Engineer: The target is a copper-binding protein from Alphaproteobacteria: MKFAFALVASLAIVGAAQAQDHGGHGGHAGHEASAAAVEGIGVVRAIDAKKASITINHEPIKALNWPQMTMPFKVSDPAVLANVKVGAKVRFTLKDKKITAIRPF

The starting nanobody, numbered sequentially along its chain, is: QVQLVESGGGSVQAGGSLRLSCAASGRTSSILSIAWFRQAPGKERENVAVISWRSGSTYYAESVKGRFTISRDNAKNTVYLQMNSLKPEDTAVYYCAAMNFDPDSDDGDDWNEYWGQGTQVTVSS

Structure prediction before any mutation:
């Protein structure tokens, strides 16, 4: 598995999420569920609805140690793109490399 | 499909400087960003600096701000880490990493990460 740029954020979140709690012995799957949601802000540069992809020029994202970049993201559900337009400034939620929510800024 | 080779590591005394290089080859047109990471013995790997390939926007870890500078050269395929005012706690293996995008991928994973082999930096008191 490849983890270059998500690895730093995952390590920070994993450290915070190791409260070890309810678990059954092998039931640490909740471990991964607590790690991931990150908020971003940016301007939409392109949408490819057929590939469920959106390209955003996003502001720096401190939780991921990302500078400003223009990059594509897959969305978790095509419905997330339904009312999003190129040129719009948006607030988005990023989880597991995918955008799970987009809202107007 | 991107290969990364680090160079420039070595030993210096505290207060000294080193310049690391990360030479990229292969499908370099698809690079989104290059980052430097480091891992000290017994510690987790940590991000040090990132540069956006196209815009040149940068990020630095708080522990290196003002001392380290990430840059791209005019040849476009090499990224540098200039390390000034080095401290013993900067001793680590330094890795460069690339985040690439494949716009023609039909799977759920539109970007890939590539890593160099690492270069040792040792800062003595």
């Amino acid at each position: 598995m490849k983890f270059a740029f998500a690895l730093v954020a995952s390590l920070a979140i994993v450290g915070a999420a190791q409260a070890q709690d309810h678990g059954g012995h092998g039931g640490h799957a909740g471990h991964e569920a607590s790690a991931a949601a990150v908020e971003g802000i940016g301007v939409v540069r392109a949408i490819d609805a057929k590939k469920a992809s959106i390209t955003i020029n996003h502001e720096p994202i401190k939780a991921l140690n990302w500078p400003q970049m223009t990059m594509p993201f897959k969305v978790s559900d095509p419905a997330v793109l339904a009312n999003v337009k190129v040129g719009a400034k948006v607030r988005f939620t990023l989880k597991d490399k995918k955008i799970t929510a987009i809202r107007p800024f | 499909q991107v290969q990364l080779v680090e160079s420039g590591g070595g030993s210096v005394q505290a207060g000294g400087s080193l310049r690391l290089s990360c030479a990229a080859s292969g499908r370099t047109s698809s690079i989104l960003s290059i980052a430097w990471f480091r891992q000290a013995p017994g510690k987790e790997r940590e991000n040090v600096a990132v540069i956006s390939w196209r815009s040149g926007s940068t990020y630095y870890a708080e522990s290196v701000k003002g001392r380290f500078t990430i840059s791209r050269d005019n040849a476009k395929n090499t990224v540098y880490l200039q390390m000034n005012s080095l401290k013993p706690e900067d001793t680590a293996v330094y890795y460069c990493a690339a985040m690439n995008f494949d716009p023609d991928s039909d799977d759920g994973d539109d970007w890939n990460e590539y890593w160099g082999q690492g270069t040792q930096v040792t800062v003595s008191s």

Analyst: Every structure and binding effect here is a computed prediction, not a measurement.

Engineer: What do L32M and S52K do? In CDR1, Leu32 rests against target Met71, while Ser52 in CDR2 grazes target Pro67, Gln68 and Met69.

Analyst: The design is predicted to bind far worse, so the start remains the working design. No reliable pose emerges, and neither mutation can be singled out.

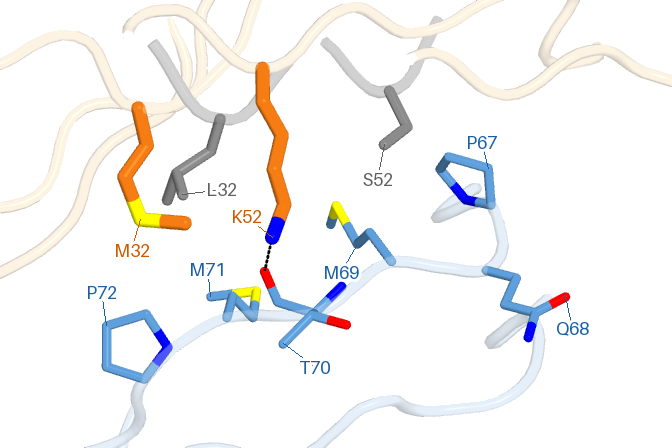
L32M and S52K beside target Pro67 through Pro72, with old side chains gray, new ones orange and target residues blue. The close-ups each come from a single predicted structure, whose polar contacts are dashed; the text follows the consensus of the predictions, so the two can differ.

Engineer: How about S33Q with T58I? Ser33 in CDR1 skims target Phe5 and Met69, and Thr58 in CDR2 skims target Pro67.

Analyst: This pair is also predicted to bind far worse and is dropped. The longer glutamine could crowd the interface, but the placement is too uncertain to tell.

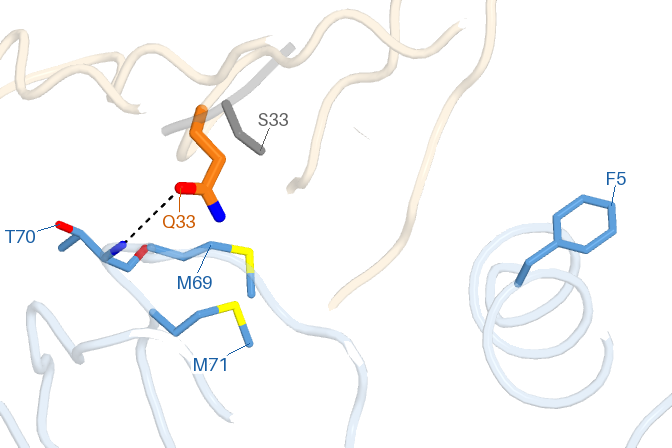
S33Q with target Phe5, Met69, Thr70 and Met71.

Engineer: And F101H, where the CDR3 phenylalanine lies against target Pro72?

Analyst: It is predicted to bind better and becomes the working design. Histidine keeps the Pro72 contact as the nanobody shifts, and binder Asp104 and Asp109 form salt bridges with target Lys51 and Lys98. A smaller, more polar ring may allow that adjustment.

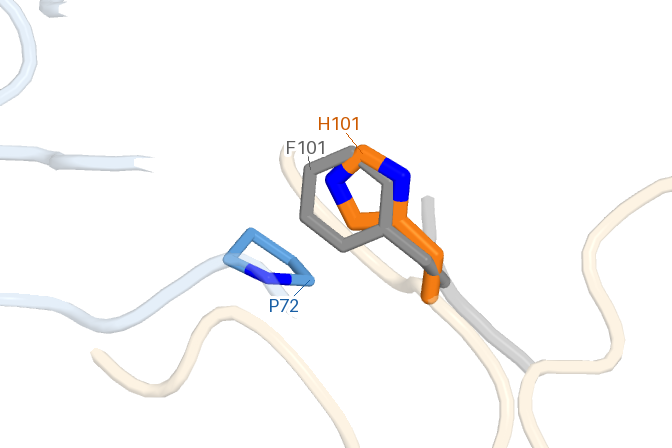
F101H with target Pro72.

Engineer: What about E113I? Glu113 in CDR3 lies along target Ala4 and Phe5 and hydrogen bonds to the backbone of Phe5 and Ala6.

Analyst: Alone, it is predicted to bind far worse, and Glu113 stays. The pose becomes uncertain. Isoleucine's side chain cannot accept hydrogen bonds, which probably removes an anchor.

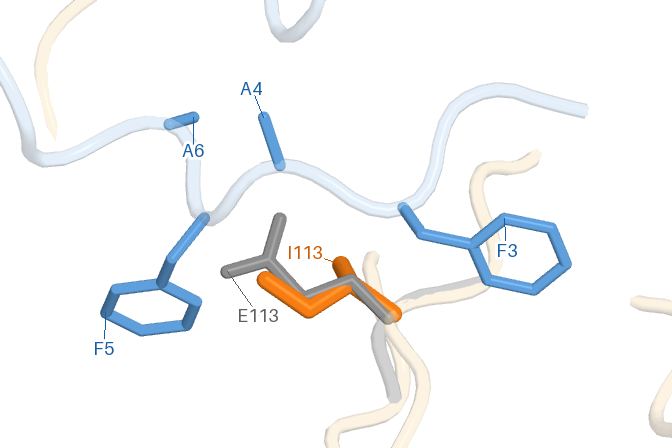
E113I laid onto the earlier pose, with target Phe3, Ala4, Phe5 and Ala6.

Engineer: Next is S33A with R54N. Ser33 now just brushes target Met69, and Arg54 in CDR2 has no lasting partner.

Analyst: Together they are predicted to bind better, and both enter the working design. Ala33 grazes target Phe5 and Met69, and Asn54 grazes Thr70. Framework Asn47 gains a hydrogen bond to target Asn65, though the recently gained salt bridges disappear. Alanine may suit these nonpolar neighbors, but the credit cannot be divided.

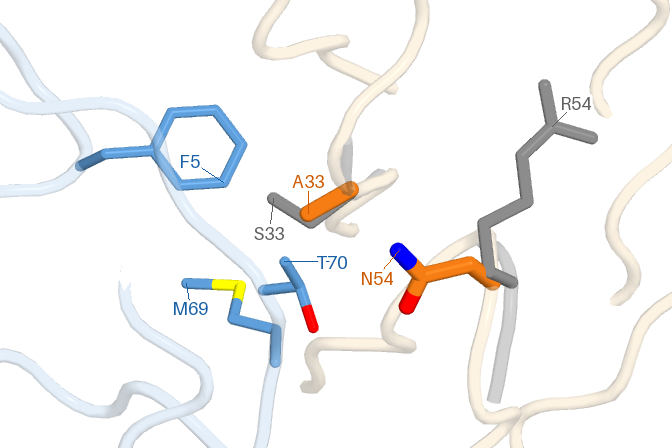
S33A and R54N with target Phe5, Met69 and Thr70.

Engineer: What happens with T58W and A97Y? Thr58 lightly meets target Pro67, and binder Ala97, at the base of CDR3, sits against target Phe5.

Analyst: The result is predicted to bind worse and is set aside. Trp58 still only grazes Pro67, Tyr97 finds no stable partner, and binder Ala35 and Phe37 leave target Phe5 and Ala4. The added bulk seems to displace the nanobody.

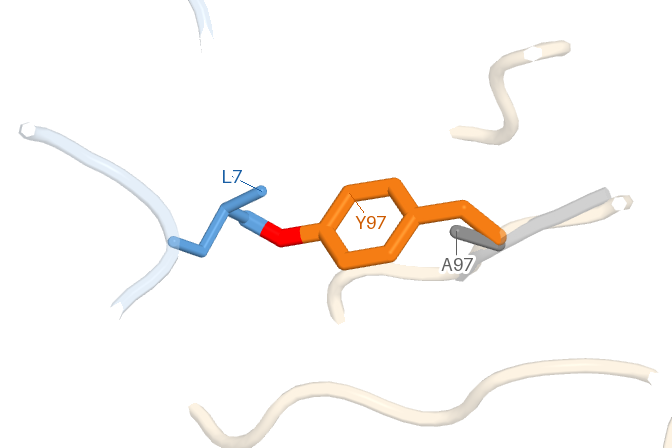
A97Y with target Leu7, the old binder laid onto the new pose.

Engineer: And S55D with N112T? Ser55 in CDR2 hydrogen bonds to the backbone of target Gln68, while Asn112 in CDR3 skims target Phe3.

Analyst: That design is predicted to bind far worse, so neither is kept. Asp55 pairs with target Arg45, Thr112 has no lasting contact, and binder Asn47 loses its hydrogen bond to target Asn65. The salt bridge may come at the cost of a poorer overall fit.

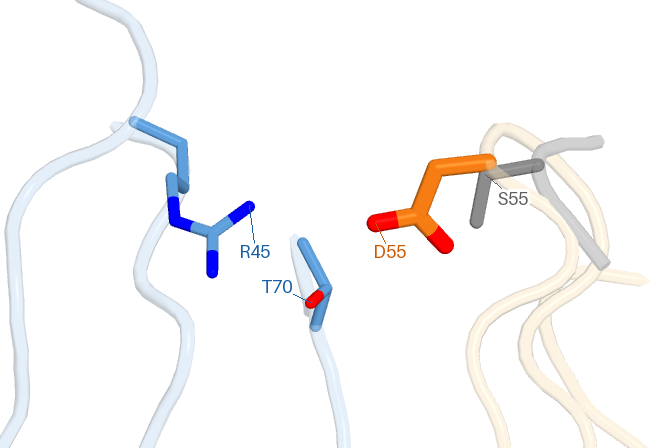
S55D with target Arg45 and Thr70, the old binder laid onto the new pose.

Engineer: What of V50A and Y59S in CDR2? Val50 touches target Pro67. Tyr59 covers target Lys62, Asn65 and Pro67, hydrogen bonding to Asn65.

Analyst: The pair is predicted to bind worse and is discarded. Ala50 still reaches Pro67, but Ser59 bonds to the target's Gln68 backbone in a shifted pose. Smaller side chains probably cover this loop less well.

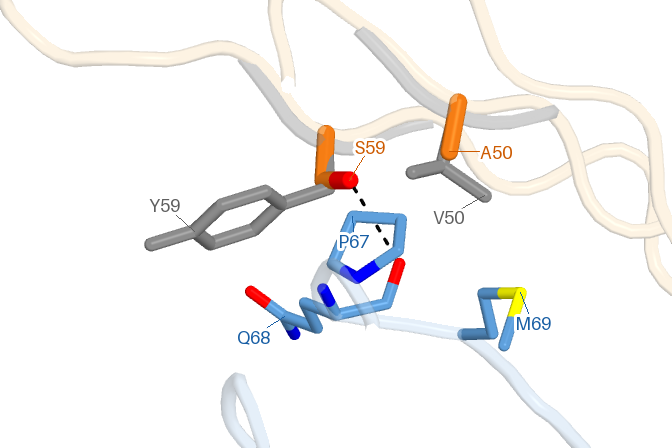
Y59S and V50A with target Pro67, Gln68 and Met69, the old binder laid onto the new pose.

Engineer: Does G108S matter? Gly108 in CDR3 makes no consistent target contact.

Analyst: Predicted binding is about the same, and glycine stays. Ser108 merely brushes target Lys74, and gains and losses elsewhere appear to cancel.

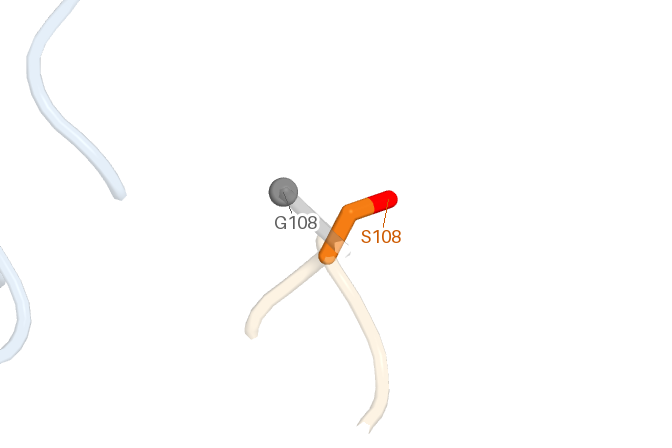
G108S, with no target residue close enough to draw.

Engineer: How about M99L with W111G in CDR3? Met99 contacts target Phe3, Phe5, Trp66 and Met71. Trp111 contacts target Phe3, Trp66, Met71, Pro72, Phe73 and Lys97.

Analyst: The design is predicted to bind about as well, and the working design stands. The nanobody docks differently, with Leu99 against target Trp66 and Met69 and Gly111 grazing Leu64. That rearrangement may compensate, so this does not show that tryptophan is dispensable in the earlier pose.

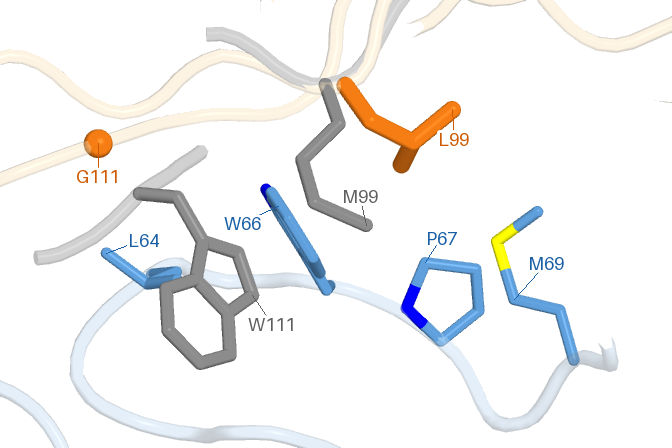
W111G and M99L with target Leu64, Trp66, Pro67 and Met69, the old binder laid onto the new pose.

Engineer: And S105D with N112Y, both in CDR3? Ser105 has no regular partner, and Asn112 only skims target Phe3.

Analyst: This one is predicted to bind far better and becomes the working design. Asp105 still lacks a partner, and Tyr112 just grazes target Trp66. However, the nanobody shifts, losing contacts with target Ala4 and Phe5, while the backbone at binder Gly108 and Asp110 hydrogen bonds to target Lys97. The benefit is probably indirect, and could come from either mutation.

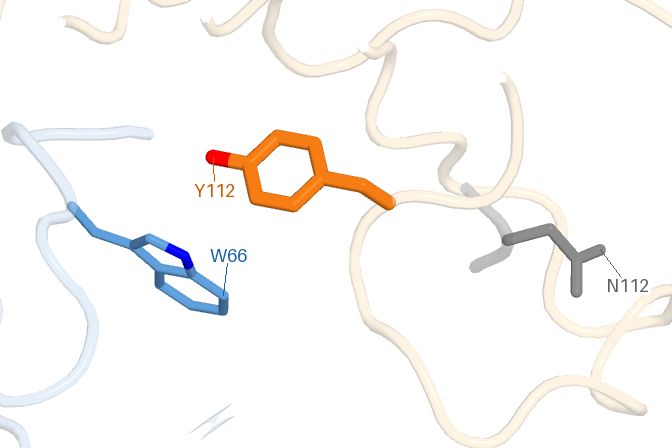
N112Y with target Trp66, the old binder laid onto the new pose.

Engineer: What about D110Y with W111D? Asp110 has that backbone bond to target Lys97, and Trp111 nestles among target Trp66, Met71, Phe73 and Lys97.

Analyst: They are predicted to bind far worse and are rejected. Tyr110 takes over the hydrophobic patch, but Asp111 makes no steady contact. Binder Met99 leaves target Met69 and Met71, and Gly108 loses Lys97. Moving the aromatic ring along the loop seems to disrupt its fit.

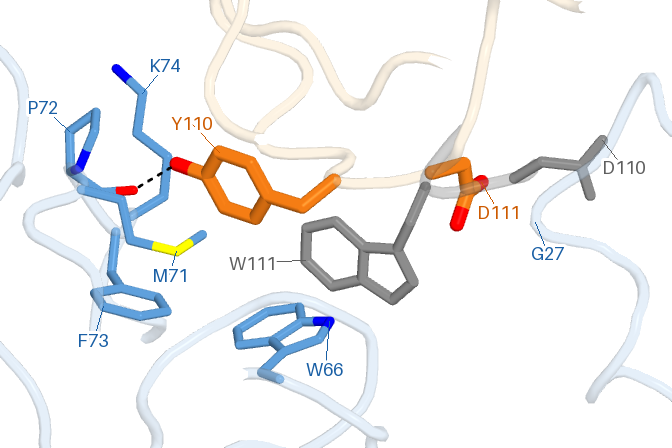
D110Y and W111D with target Gly27, Trp66 and Met71 through Lys74, the old binder laid onto the new pose.

Engineer: Next come L32I and S57V. Leu32 touches target Met71 and Pro72, and Ser57 in CDR2 hydrogen bonds to target Gln68.

Analyst: Predicted binding hardly changes, and neither is adopted. Ile32 retains Met71, while Val57 settles against target Pro67, perhaps offsetting the lost hydrogen bond.

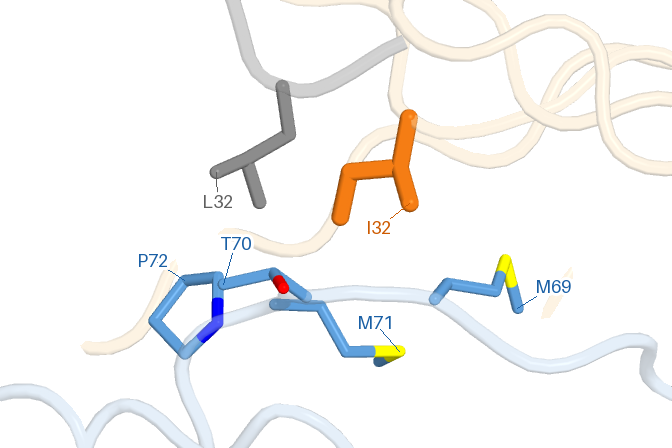
L32I with target Met69, Thr70, Met71 and Pro72.

Engineer: And L32N alone, replacing the same leucine beside target Met71 and Pro72?

Analyst: It too is predicted to bind about equally, so leucine stays. Asn32 keeps Met71, and binder His101 leaves Pro72 as Pro103 reaches target Phe73. In this design, position 32 apparently need not be hydrophobic.

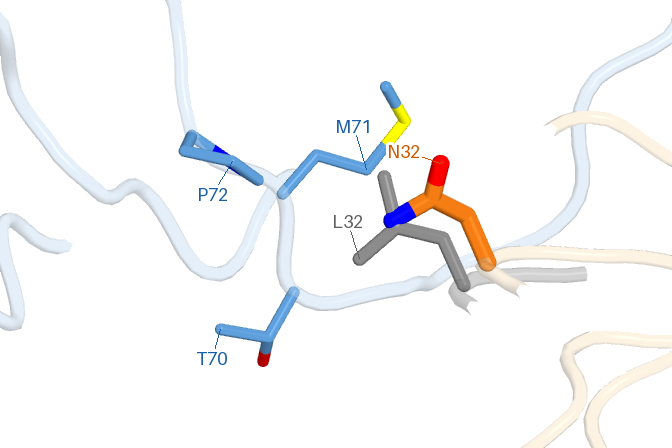
L32N with target Thr70, Met71 and Pro72.

Engineer: What do S57L and Y112S do? Ser57 bonds to target Gln68, and Tyr112 lightly touches target Trp66.

Analyst: The combination is predicted to bind far worse and is dropped. Leu57 leans on Gln68, and Ser112 skims target Phe3. Contacts with target Ala4 and Phe5 return, while the backbone bonds to Lys97 vanish. This suggests Tyr112 supports the newer pose, though Leu57 may also contribute to the loss.

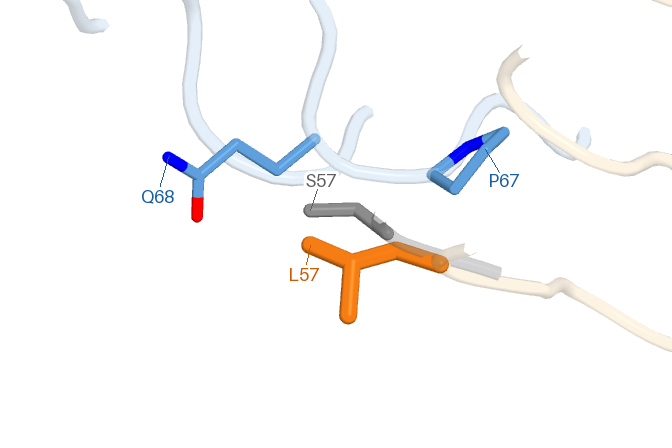
S57L with target Pro67 and Gln68.

Engineer: How does G108S fare now that the Gly108 backbone bonds to target Lys97?

Analyst: Again it is predicted to bind about the same, and glycine remains. Ser108 keeps the bond despite a shift, plausibly because a backbone interaction needs no particular side chain.

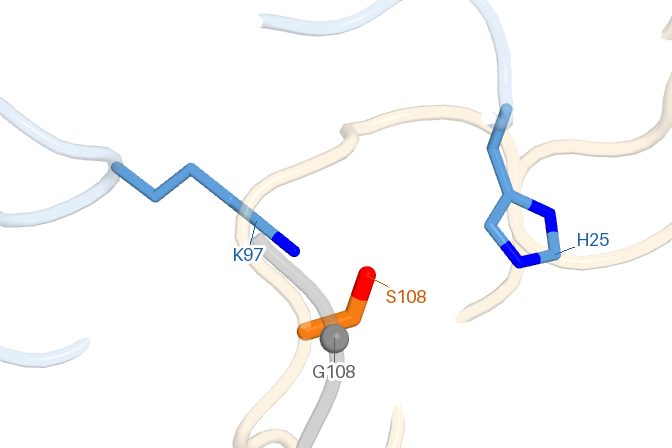
G108S with target His25 and Lys97, the old binder laid onto the new pose.

Engineer: Which design is best overall?

Analyst: The one carrying S33A, R54N, F101H, S105D and N112Y. It has a confidently modelled interface and is predicted to bind far better than the start: QVQLVESGGGSVQAGGSLRLSCAASGRTSSILAIAWFRQAPGKERENVAVISWNSGSTYYAESVKGRFTISRDNAKNTVYLQMNSLKPEDTAVYYCAAMNHDPDDDDGDDWYEYWGQGTQVTVSS

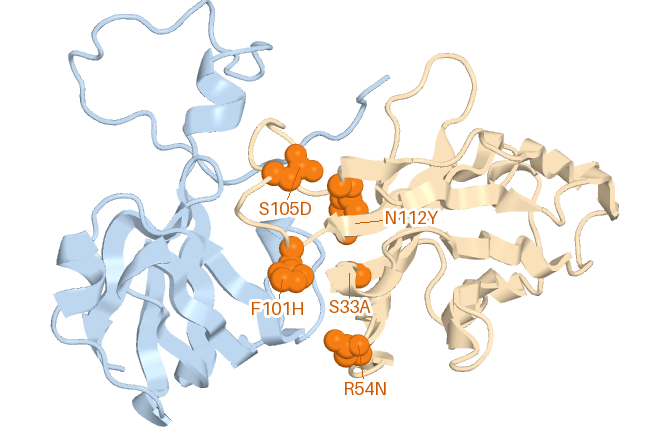
The final complex, with the target pale blue, the binder pale orange and side chains that differ from the start as orange spheres.

Engineer: What does this target want from a binder?

Analyst: The predictions favor hydrophobic cover for target Trp66, Met69, Met71 and Phe73, supplied by binder Met99 and Trp111, with histidine preferred over phenylalanine at binder 101 against target Pro72. Target Lys97 suits oxygen partners: a salt bridge from binder Asp106 and backbone bonds from Gly108 and Asp110. Binder Val50 and Tyr59 cover target Pro67, while Asn47 and Tyr59 meet Asn65. The favored design also pairs Ala33 with Asn54 and Asp105 with Tyr112, though individual roles remain unresolved. Binder positions 32 and 108 tolerate some change.

The predictions argue against isoleucine at binder 113, at least in the earlier pose. From paired mutations, they also discourage shrinking 50 and 59 together, adding bulk at 58 and 97, moving the aromatic ring from 111 to 110, and combining leucine at 57 with serine at 112.